Substitutions in a minibinder against U-box domain-containing protein 34

The binder covered a surface of helices and loops on U-box domain-containing protein 34 from rosids, where exposed hydrophobic side chains lay between charged patches. All structures and binding effects described here were computed, and however plausible, none was measured.

Target sequence: MVLLLGACLEYGILIYEYMANGSLEDCLFKKKNKRVLSWQLRFRIAAEIGTGLLFLHQAKPEPLVHRDLKPGNILLDQNYVSKISDVGLARLVPAVAENVTQCCMTSATETFCYIDPKYQQTGMLGVKSDVYSLGIIFLQLLTGRAPMGLAHHAEESIEKDSFVQMLDLSITDWPLEQALCLAKIAVKCAELRRKDRLDLAKLVFPELDKLRDFAEQNMTMTMPIILGCTTPSPSHSEASMQQDLISDLQLAHSESSSAPSTPTKGKP

Starting binder, 72 residues: MRRFLLRLKVGDVTVYIYQEGDKYVYIAEKPGRPPIIQVSPALTNLEDPEEPRHIVESFAKEQRVREEEENE

Modelled complex:
């Protein structure tokens, strides 16, 4: 969930609670704790960032644009739940303005590689400025690579059907179809022209939600979970069965009859 | 202290990469255009010969988009 939760503009700071695992930047690039984030966690983190950003963009009376979204501003608590930090630089942007506002640029971060290049060039800020940053972050979640040139590299690799070769090698069990789905979303978020970028609420978030649900259905539990628990254990050996489950995601737990015995359902 | 690391070129776009403390500064120059400057917390993998190419091509595309939008 987003750390901003009640913080308003007059505070200008984000109240930071307990974030035991540091930033996403630390976890992806510095590996100080030696734990590799699983693909399931990366999909969950992507959806959590999308949720937090959507909350900011839907703020009343006007959207709040973060404008400094980057892995260093994504903090992880003891359970690796991610939260967006440093919302004190965020700006209100009229939703009805010509898709942008005459918001002044401020800040020493103007040349940072996650910042919307159109905002850097013109000073015009909009909700699509955060969508650009989100795209770069998603590609880094997938690849573990440095951010410079990453969107172009990913776009070329997708066009050549070679994106799988860009995936973070520290993960050996990537779900390739879902990883490619996120990569395509990310490249469209990181388009150079704002008009070409995806709408967060209508196009990006619904796909992130599906990816999170997929990750939850395929979670490997390392906690002391007991076999008698009714937690869903999806039958991953049947891809066609999994597609049916995905179409029924709002009831994922009610479909956890993946017991190995295929009960003969002809009873009623 | 800015330490030069690499110079790359695609067409008429030249990219200079520097290290400055724990950050990396990329400066893309094209004749007749203001430079594009980007700062990254991580260095491109220079052991992969394709990564530098993608960086320069990315800046070349950005310059081209800027030119197209200015002429509209």
């Amino acid at each position: 969930m987003v750390l901003l939760l009640g913080a308003c503009l007059e505070y200008g700071i984000l109240i930071y609670e307990y974030m035991a695992n540091g930033s996403l930047e630390d976890c992806l690039f510095k590996k100080k704790n030696k734990r590799v984030l699983s693909w399931q966690l990366r999909f969950r983190i992507a959806a959590e960032i999308g949720t937090g950003l959507l909350f900011l963009h839907q703020a009343k009376p006007e959207p709040l644009v973060h404008r400094d979204l980057k892995p260093g501003n994504i903090l992880l608590d003891q359970n690796y739940v991610s939260k967006i930090s440093d919302v004190g630089l965020a700006r209100l942007v009229p939703a009805v303005a010509e898709n942008v506002t005459q918001c002044c640029m401020t800040s020493a971060t103007e040349t940072f590689c996650y910042i919307d290049p159109k905002y850097q060039q013109t000073g015009m800020l909009g909700v699509k400025s955060d969508v650009y940053s989100l795209g770069i972050i998603f590609l880094q979640l997938l690849t573990g690579r440095a951010p410079m040139g990453l969107a172009h590299h990913a776009e070329e690799s997708i066009e050549k059907d070679s994106f799988v070769q860009m995936l973070d090698l520290s993960i050996t069990d990537w779900p390739l179809e879902q990883a490619l789905c996120l990569a395509k979303i990310a490249v469209k978020c990181a388009e150079l022209r704002r008009k070409d970028r995806l709408d967060l609420a209508k196009l990006v978030f619904p796909e992130l939600d599906k990816l999170r649900d997929f990750a939850e259905q395929n979670m490997t539990m390392t906690m002391p979970i007991i076999l008698g628990c009714t937690t869903p254990s999806p039958s991953h050996s049947e891809a066609s069965m999994q597609q049916d489950l995905i179409s029924d995601l709002q009831l994922a737990h009610s479909e956890s009859s993946s017991a190995p015995s295929t009960p003969t359902k002809g009873k009623p | 202290m800015r330490r030069f690391l690499l110079r790359l070129k695609v067409g008429d776009v030249t990219v200079y990469i520097y290290q400055e403390g724990d950050k990396y500064v990329y400066i893309a120059e094209k004749p007749g255009r203001p430079p594009i400057i980007q700062v990254s917390p991580a260095l491109t993998n220079l052991e992969d010969p394709e990564e530098p190419r993608h960086i320069v091509e990315s800046f070349a595309k950005e310059q081209r988009v800027r030119e197209e939008e200015e002429n509209e």

The binder's fourth strand paired with the backbone of target T111 and C113, while its helix ran past target H152, L192 and R193. Each trial modified the incumbent, the best design up to that point, and was compared with it.

Trial 1 made I37->V + E57->F. Strand residue I37 had grazed target T111, and helix residue E57 had lain against target H152 and hydrogen-bonded to it. Following these substitutions, the target was predicted to be bound far worse. No reliable pose emerged. Phenylalanine could not have kept the hydrogen bond, although its effect was not separable from that of V37.

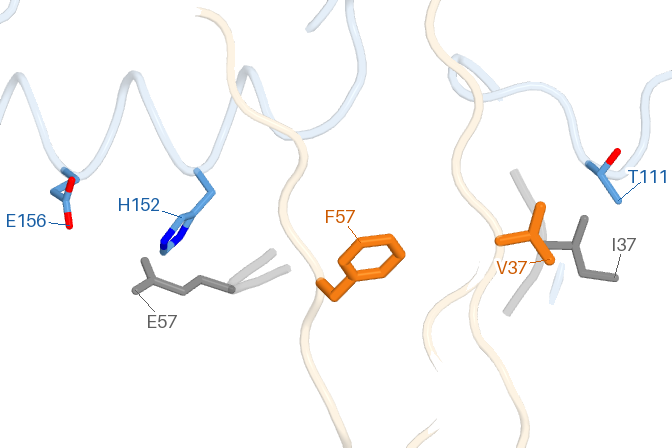
I37->V + E57->F beside target T111, H152 and E156, with old side chains gray, new ones orange and target residues blue. Only one of the repeated predictions is pictured each time, with dashes for its possible hydrogen bonds; some don't hold up in repeat predictions, and the text doesn't count them.

Trial 2 made E51->P + E68->A in the helix, where the glutamates had formed salt bridges with target R145 and R193, respectively. What this variant did to predicted binding was reduce it sharply. Its placement was uncertain; removing two charge pairs, or straining the helix with proline, may have been responsible.

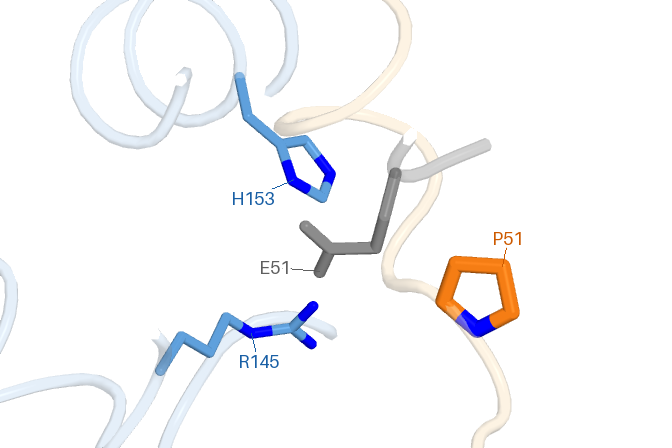
E51->P with target R145 and H153.

Trial 3 made V65->A + R66->Q, also in the helix. V65 had rested on target L192 and R193, and R66 on target Q121. For this binder, the pair greatly hindered modelled binding. Q66 still met target Q121, but A65 reached only L192, and binder Q38 lost its hydrogen bonds to target C113 and Q120. Thinner packing may have loosened the wider interface.

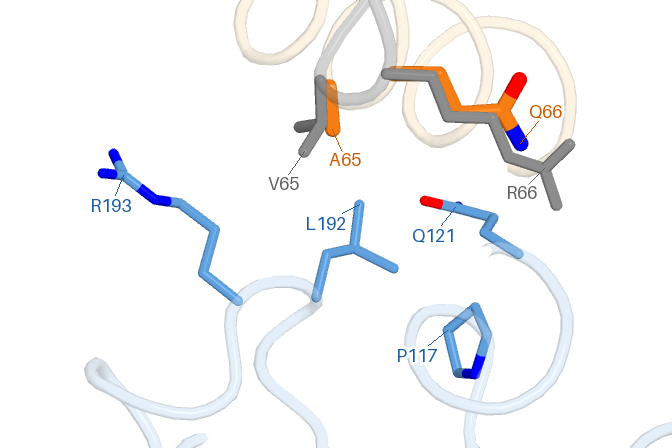
V65->A + R66->Q with target P117, Q121, L192 and R193.

Trial 4 made V39->T + S40->A in the fourth strand. V39 had paired with the backbone of target T111 and C113 and packed against T111 and F112; S40 had touched target M148. With both made, the binder was expected to bind better, and it became the incumbent. T39 kept the pairing and added a hydrogen bond to target T111, while A40 contacted both C113 and M148. Binder L43 also settled against target F29 and A146, though a few other contacts lapsed. A hydroxyl at the strand edge and a methyl against sulfur-containing side chains were both plausible gains.

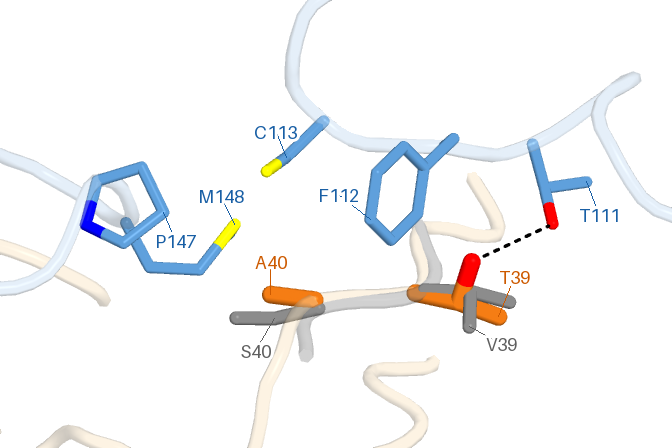
V39->T + S40->A with target T111, F112, C113 and M148.

Trial 5 made Y18->F + E29->D + A40->R + R66->K. Binder strand residues Y18 and E29 had lacked steady contacts, A40 had sat against target C113 and M148, and R66 against Q121. The predicted interaction suffered badly, leaving no dependable pose. A long, charged arginine probably fitted poorly where alanine had packed, but it was not tested alone.

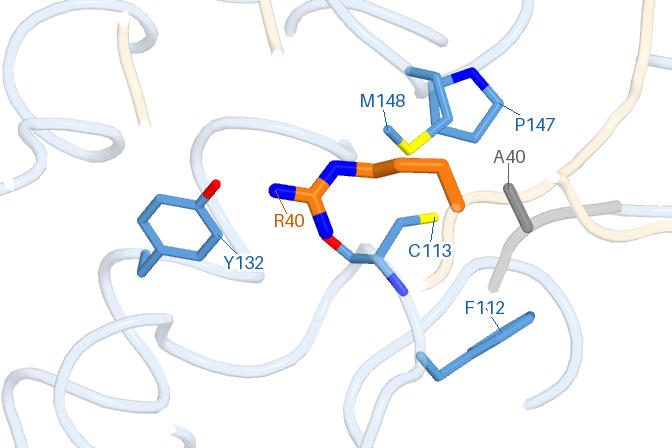
A40->R with target F112, C113, P147 and M148.

Trial 6 made L43->H + R53->A. Loop residue L43 had packed against target F29 and A146, and helix residue R53 had formed a salt bridge with target E156. Afterward, the target was predicted to be bound worse. H43 hydrogen-bonded to target E25 and touched F29 and K30 but left A146, while A53 made no lasting contact. The new polar contact apparently did not repay the losses, which included binder E51's salt bridge.

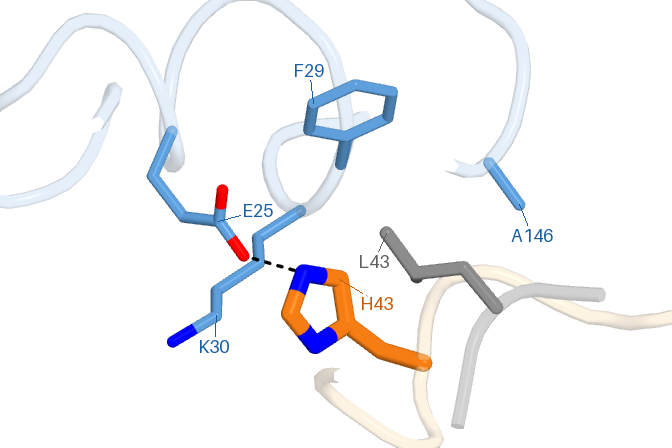
L43->H with target E25, F29, K30 and A146.

Trial 7 made Y16->V + Y26->L + F59->W + E72->W. Y16 had made no steady contact, strand residue Y26 and helix residue F59 had both leaned on target M148, and terminal E72 had paired with target R193. Their combined effect was to reduce computed binding greatly, with no credible pose. Reshaping the aromatic cover of the methionine was one possible cause, and losing the charge pair another.

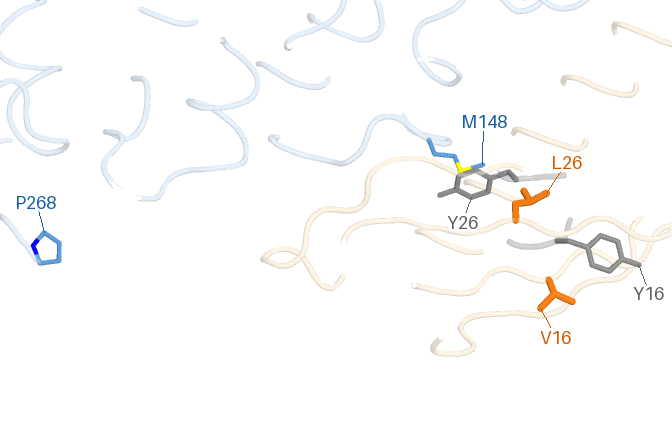
Y16->V + Y26->L with target M148 and P268.

Trial 8 made E29->D + F59->A + R66->E + E72->F. Binder E29 had no regular partner; the others had contacted target M148, Q121 and R193, respectively. This set strongly hindered predicted binding, and the binder could not be placed reliably. Alanine probably left the methionine less covered, and phenylalanine could not form a salt bridge.

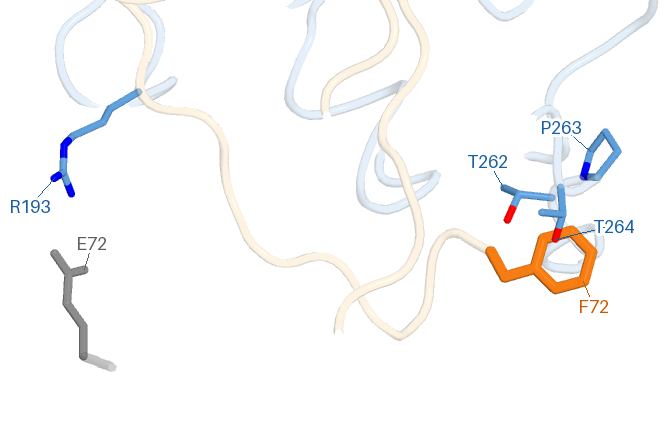
E72->F with target R193, T262, P263 and T264.

Trial 9 made Y18->I + E57->T, replacing a tyrosine without steady contacts and the glutamate bonded to target H152. With these in place, the binder was expected to bind far worse. No convincing pose was found. Threonine, like phenylalanine earlier, may have failed to reproduce glutamate's long polar reach, although I18 might also have disturbed the binder's sheet.

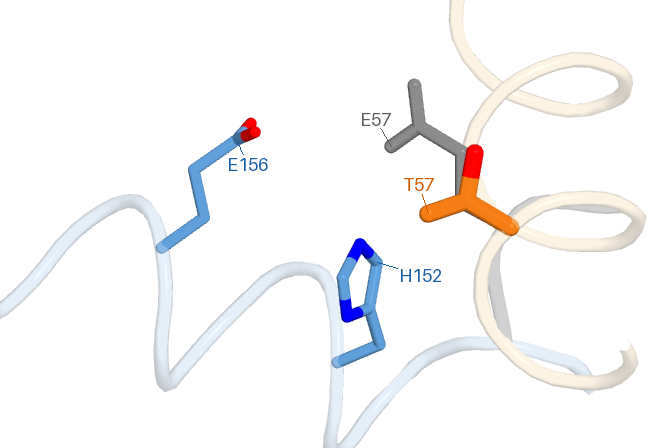
E57->T with target H152 and E156.

Trial 10 made F59->V + E69->D. F59 had packed against target M148, and helix residue E69 had bridged target K118 and R193. The modelled interaction suffered severely, and the pose was unresolved. Both replacements were shorter and may have fallen short of their partners, even though aspartate preserved the charge.

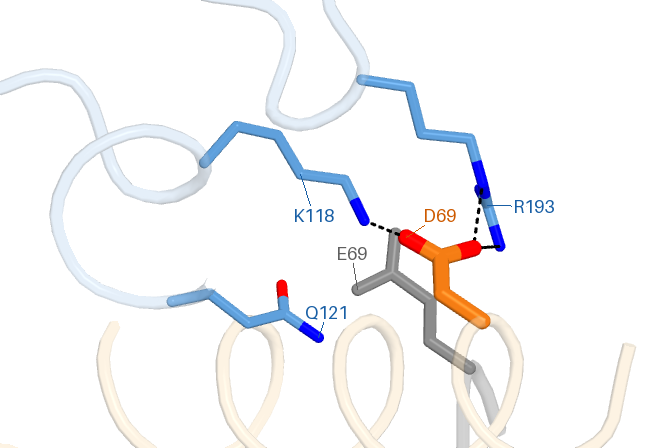
E69->D with target K118, Q121 and R193.

Trial 11 made F4->W + Q38->P + L43->K + R66->E. F4, in the first strand, had no steady contact. Q38 had hydrogen-bonded to target Q120 and touched M148, L43 had met target F29 and A146, and R66 target Q121. Following these changes, the target was predicted to be bound far worse, without a trustworthy pose. Proline removed the side-chain amide and may have distorted the pairing strand, while lysine brought charge to a hydrophobic contact.

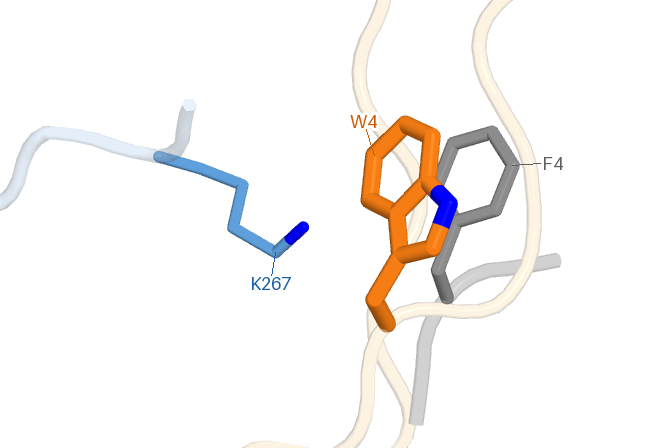
F4->W with target K267.

Trial 12 made D12->E + P34->K at loop positions without steady target contacts. What this did to predicted binding was essentially nothing, and the incumbent was retained. Neither new residue engaged the target, which probably explained the tolerance.

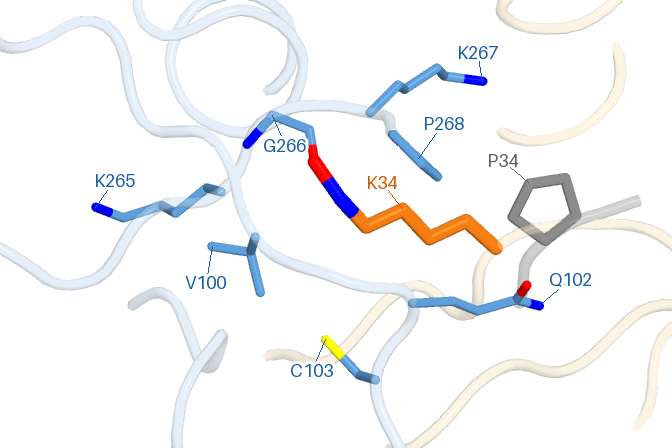
P34->K with target V100, Q102, C103 and K267.

Trial 13 made L43->Y + H54->A + F59->Y + E69->W. L43 had touched target F29 and A146, and F59 target M148. Helix residue H54 had packed against target H152 and H153 and hydrogen-bonded to E156, and E69 had bridged target K118 and R193. Together, the substitutions markedly hindered computed binding. Y43 retained only target F29, A54 only H153, and Y59 no steady partner. W69 lay against target P117, K118 and Q121, but this packing seemingly could not offset the lost salt bridges and hydrogen bonds.

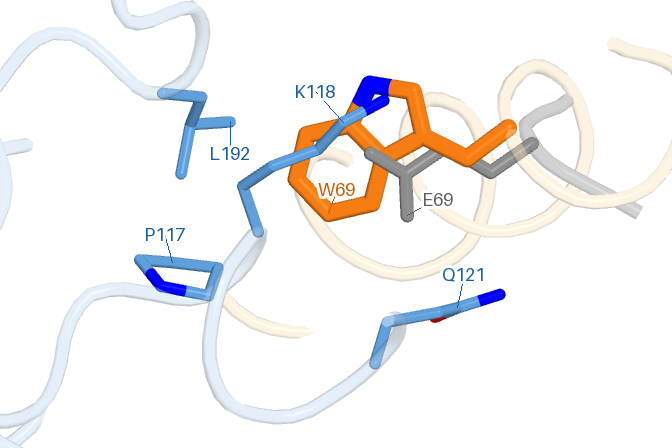
E69->W with target P117, K118, Q121 and L192.

Trial 14 made R7->E + K23->L + T44->S + P52->L. Strand residue R7 and helix residue P52 had no steady contacts; strand residue K23 had brushed target F112, and loop residue T44 target A146 and M148. With all four made, the binder was expected to bind better, and it became the incumbent. L23 packed against target E110, S44 remained marginal, and E7 and L52 had no lasting partners. Binder T39 exchanged backbone pairing with target T111 for F112 and bonded to the E110 backbone, Q38 regained its bond to target C113, and E51 lost its salt bridge. Better strand pairing or a steadier helix without proline may have helped.

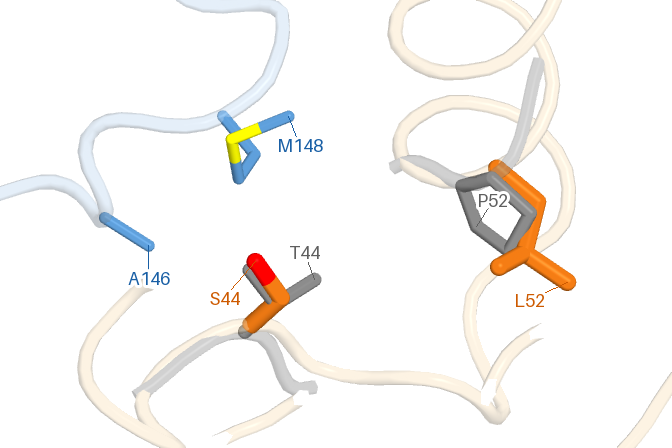
T44->S + P52->L with target A146 and M148.

Trial 15 made Q38->I + R53->L. Q38 had packed against target F112 and M148 and hydrogen-bonded to C113 and Q120; R53 had paired with target E156. The predicted interaction suffered heavily, and no reliable pose remained. Neither hydrophobic side chain could supply those polar bonds, consistent with the earlier setbacks involving P38 and A53.

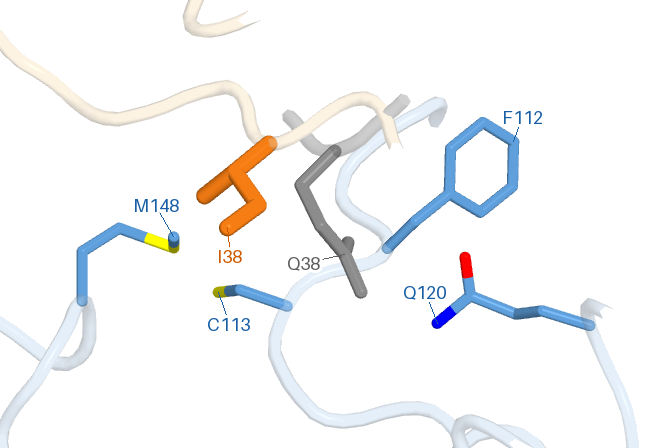
Q38->I with target F112, C113, Q120 and M148.

The best design came from trial 14 and was predicted to bind far better than the start, with a confidently modelled interface. It carried R7->E + K23->L + V39->T + S40->A + T44->S + P52->L.

Final sequence: MRRFLLELKVGDVTVYIYQEGDLYVYIAEKPGRPPIIQTAPALSNLEDPEELRHIVESFAKEQRVREEEENE

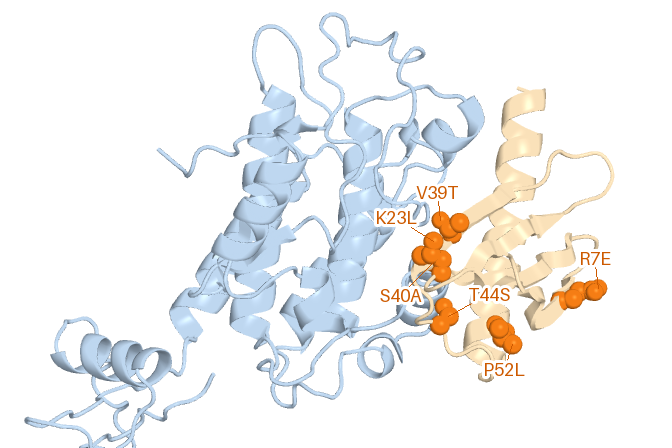
The final complex, with the target pale blue, the binder pale orange and side chains differing from the start as orange spheres.

Because substitutions always came in groups, individual preferences remained inferences. The predictions favored a binder strand paired along target F112 and C113, with a hydrogen-bonding glutamine at 38, threonine at 39 and a small nonpolar residue at 40. They favored aromatic Y26 and F59 around target M148, leucine at 43 against target F29 and A146, and valine at 65 against target L192. Along the helix, they favored polar R53, H54 and E57 facing target H152 and E156, R66 beside target Q121, and glutamates at 68 and 69 facing the basic patch of target K118 and R193. Changes to avoid, on this computed evidence, were proline in the pairing strand, a bulky charged residue at 40, shortened contact side chains in the helix, and hydrophobic replacements for residues making hydrogen bonds or salt bridges.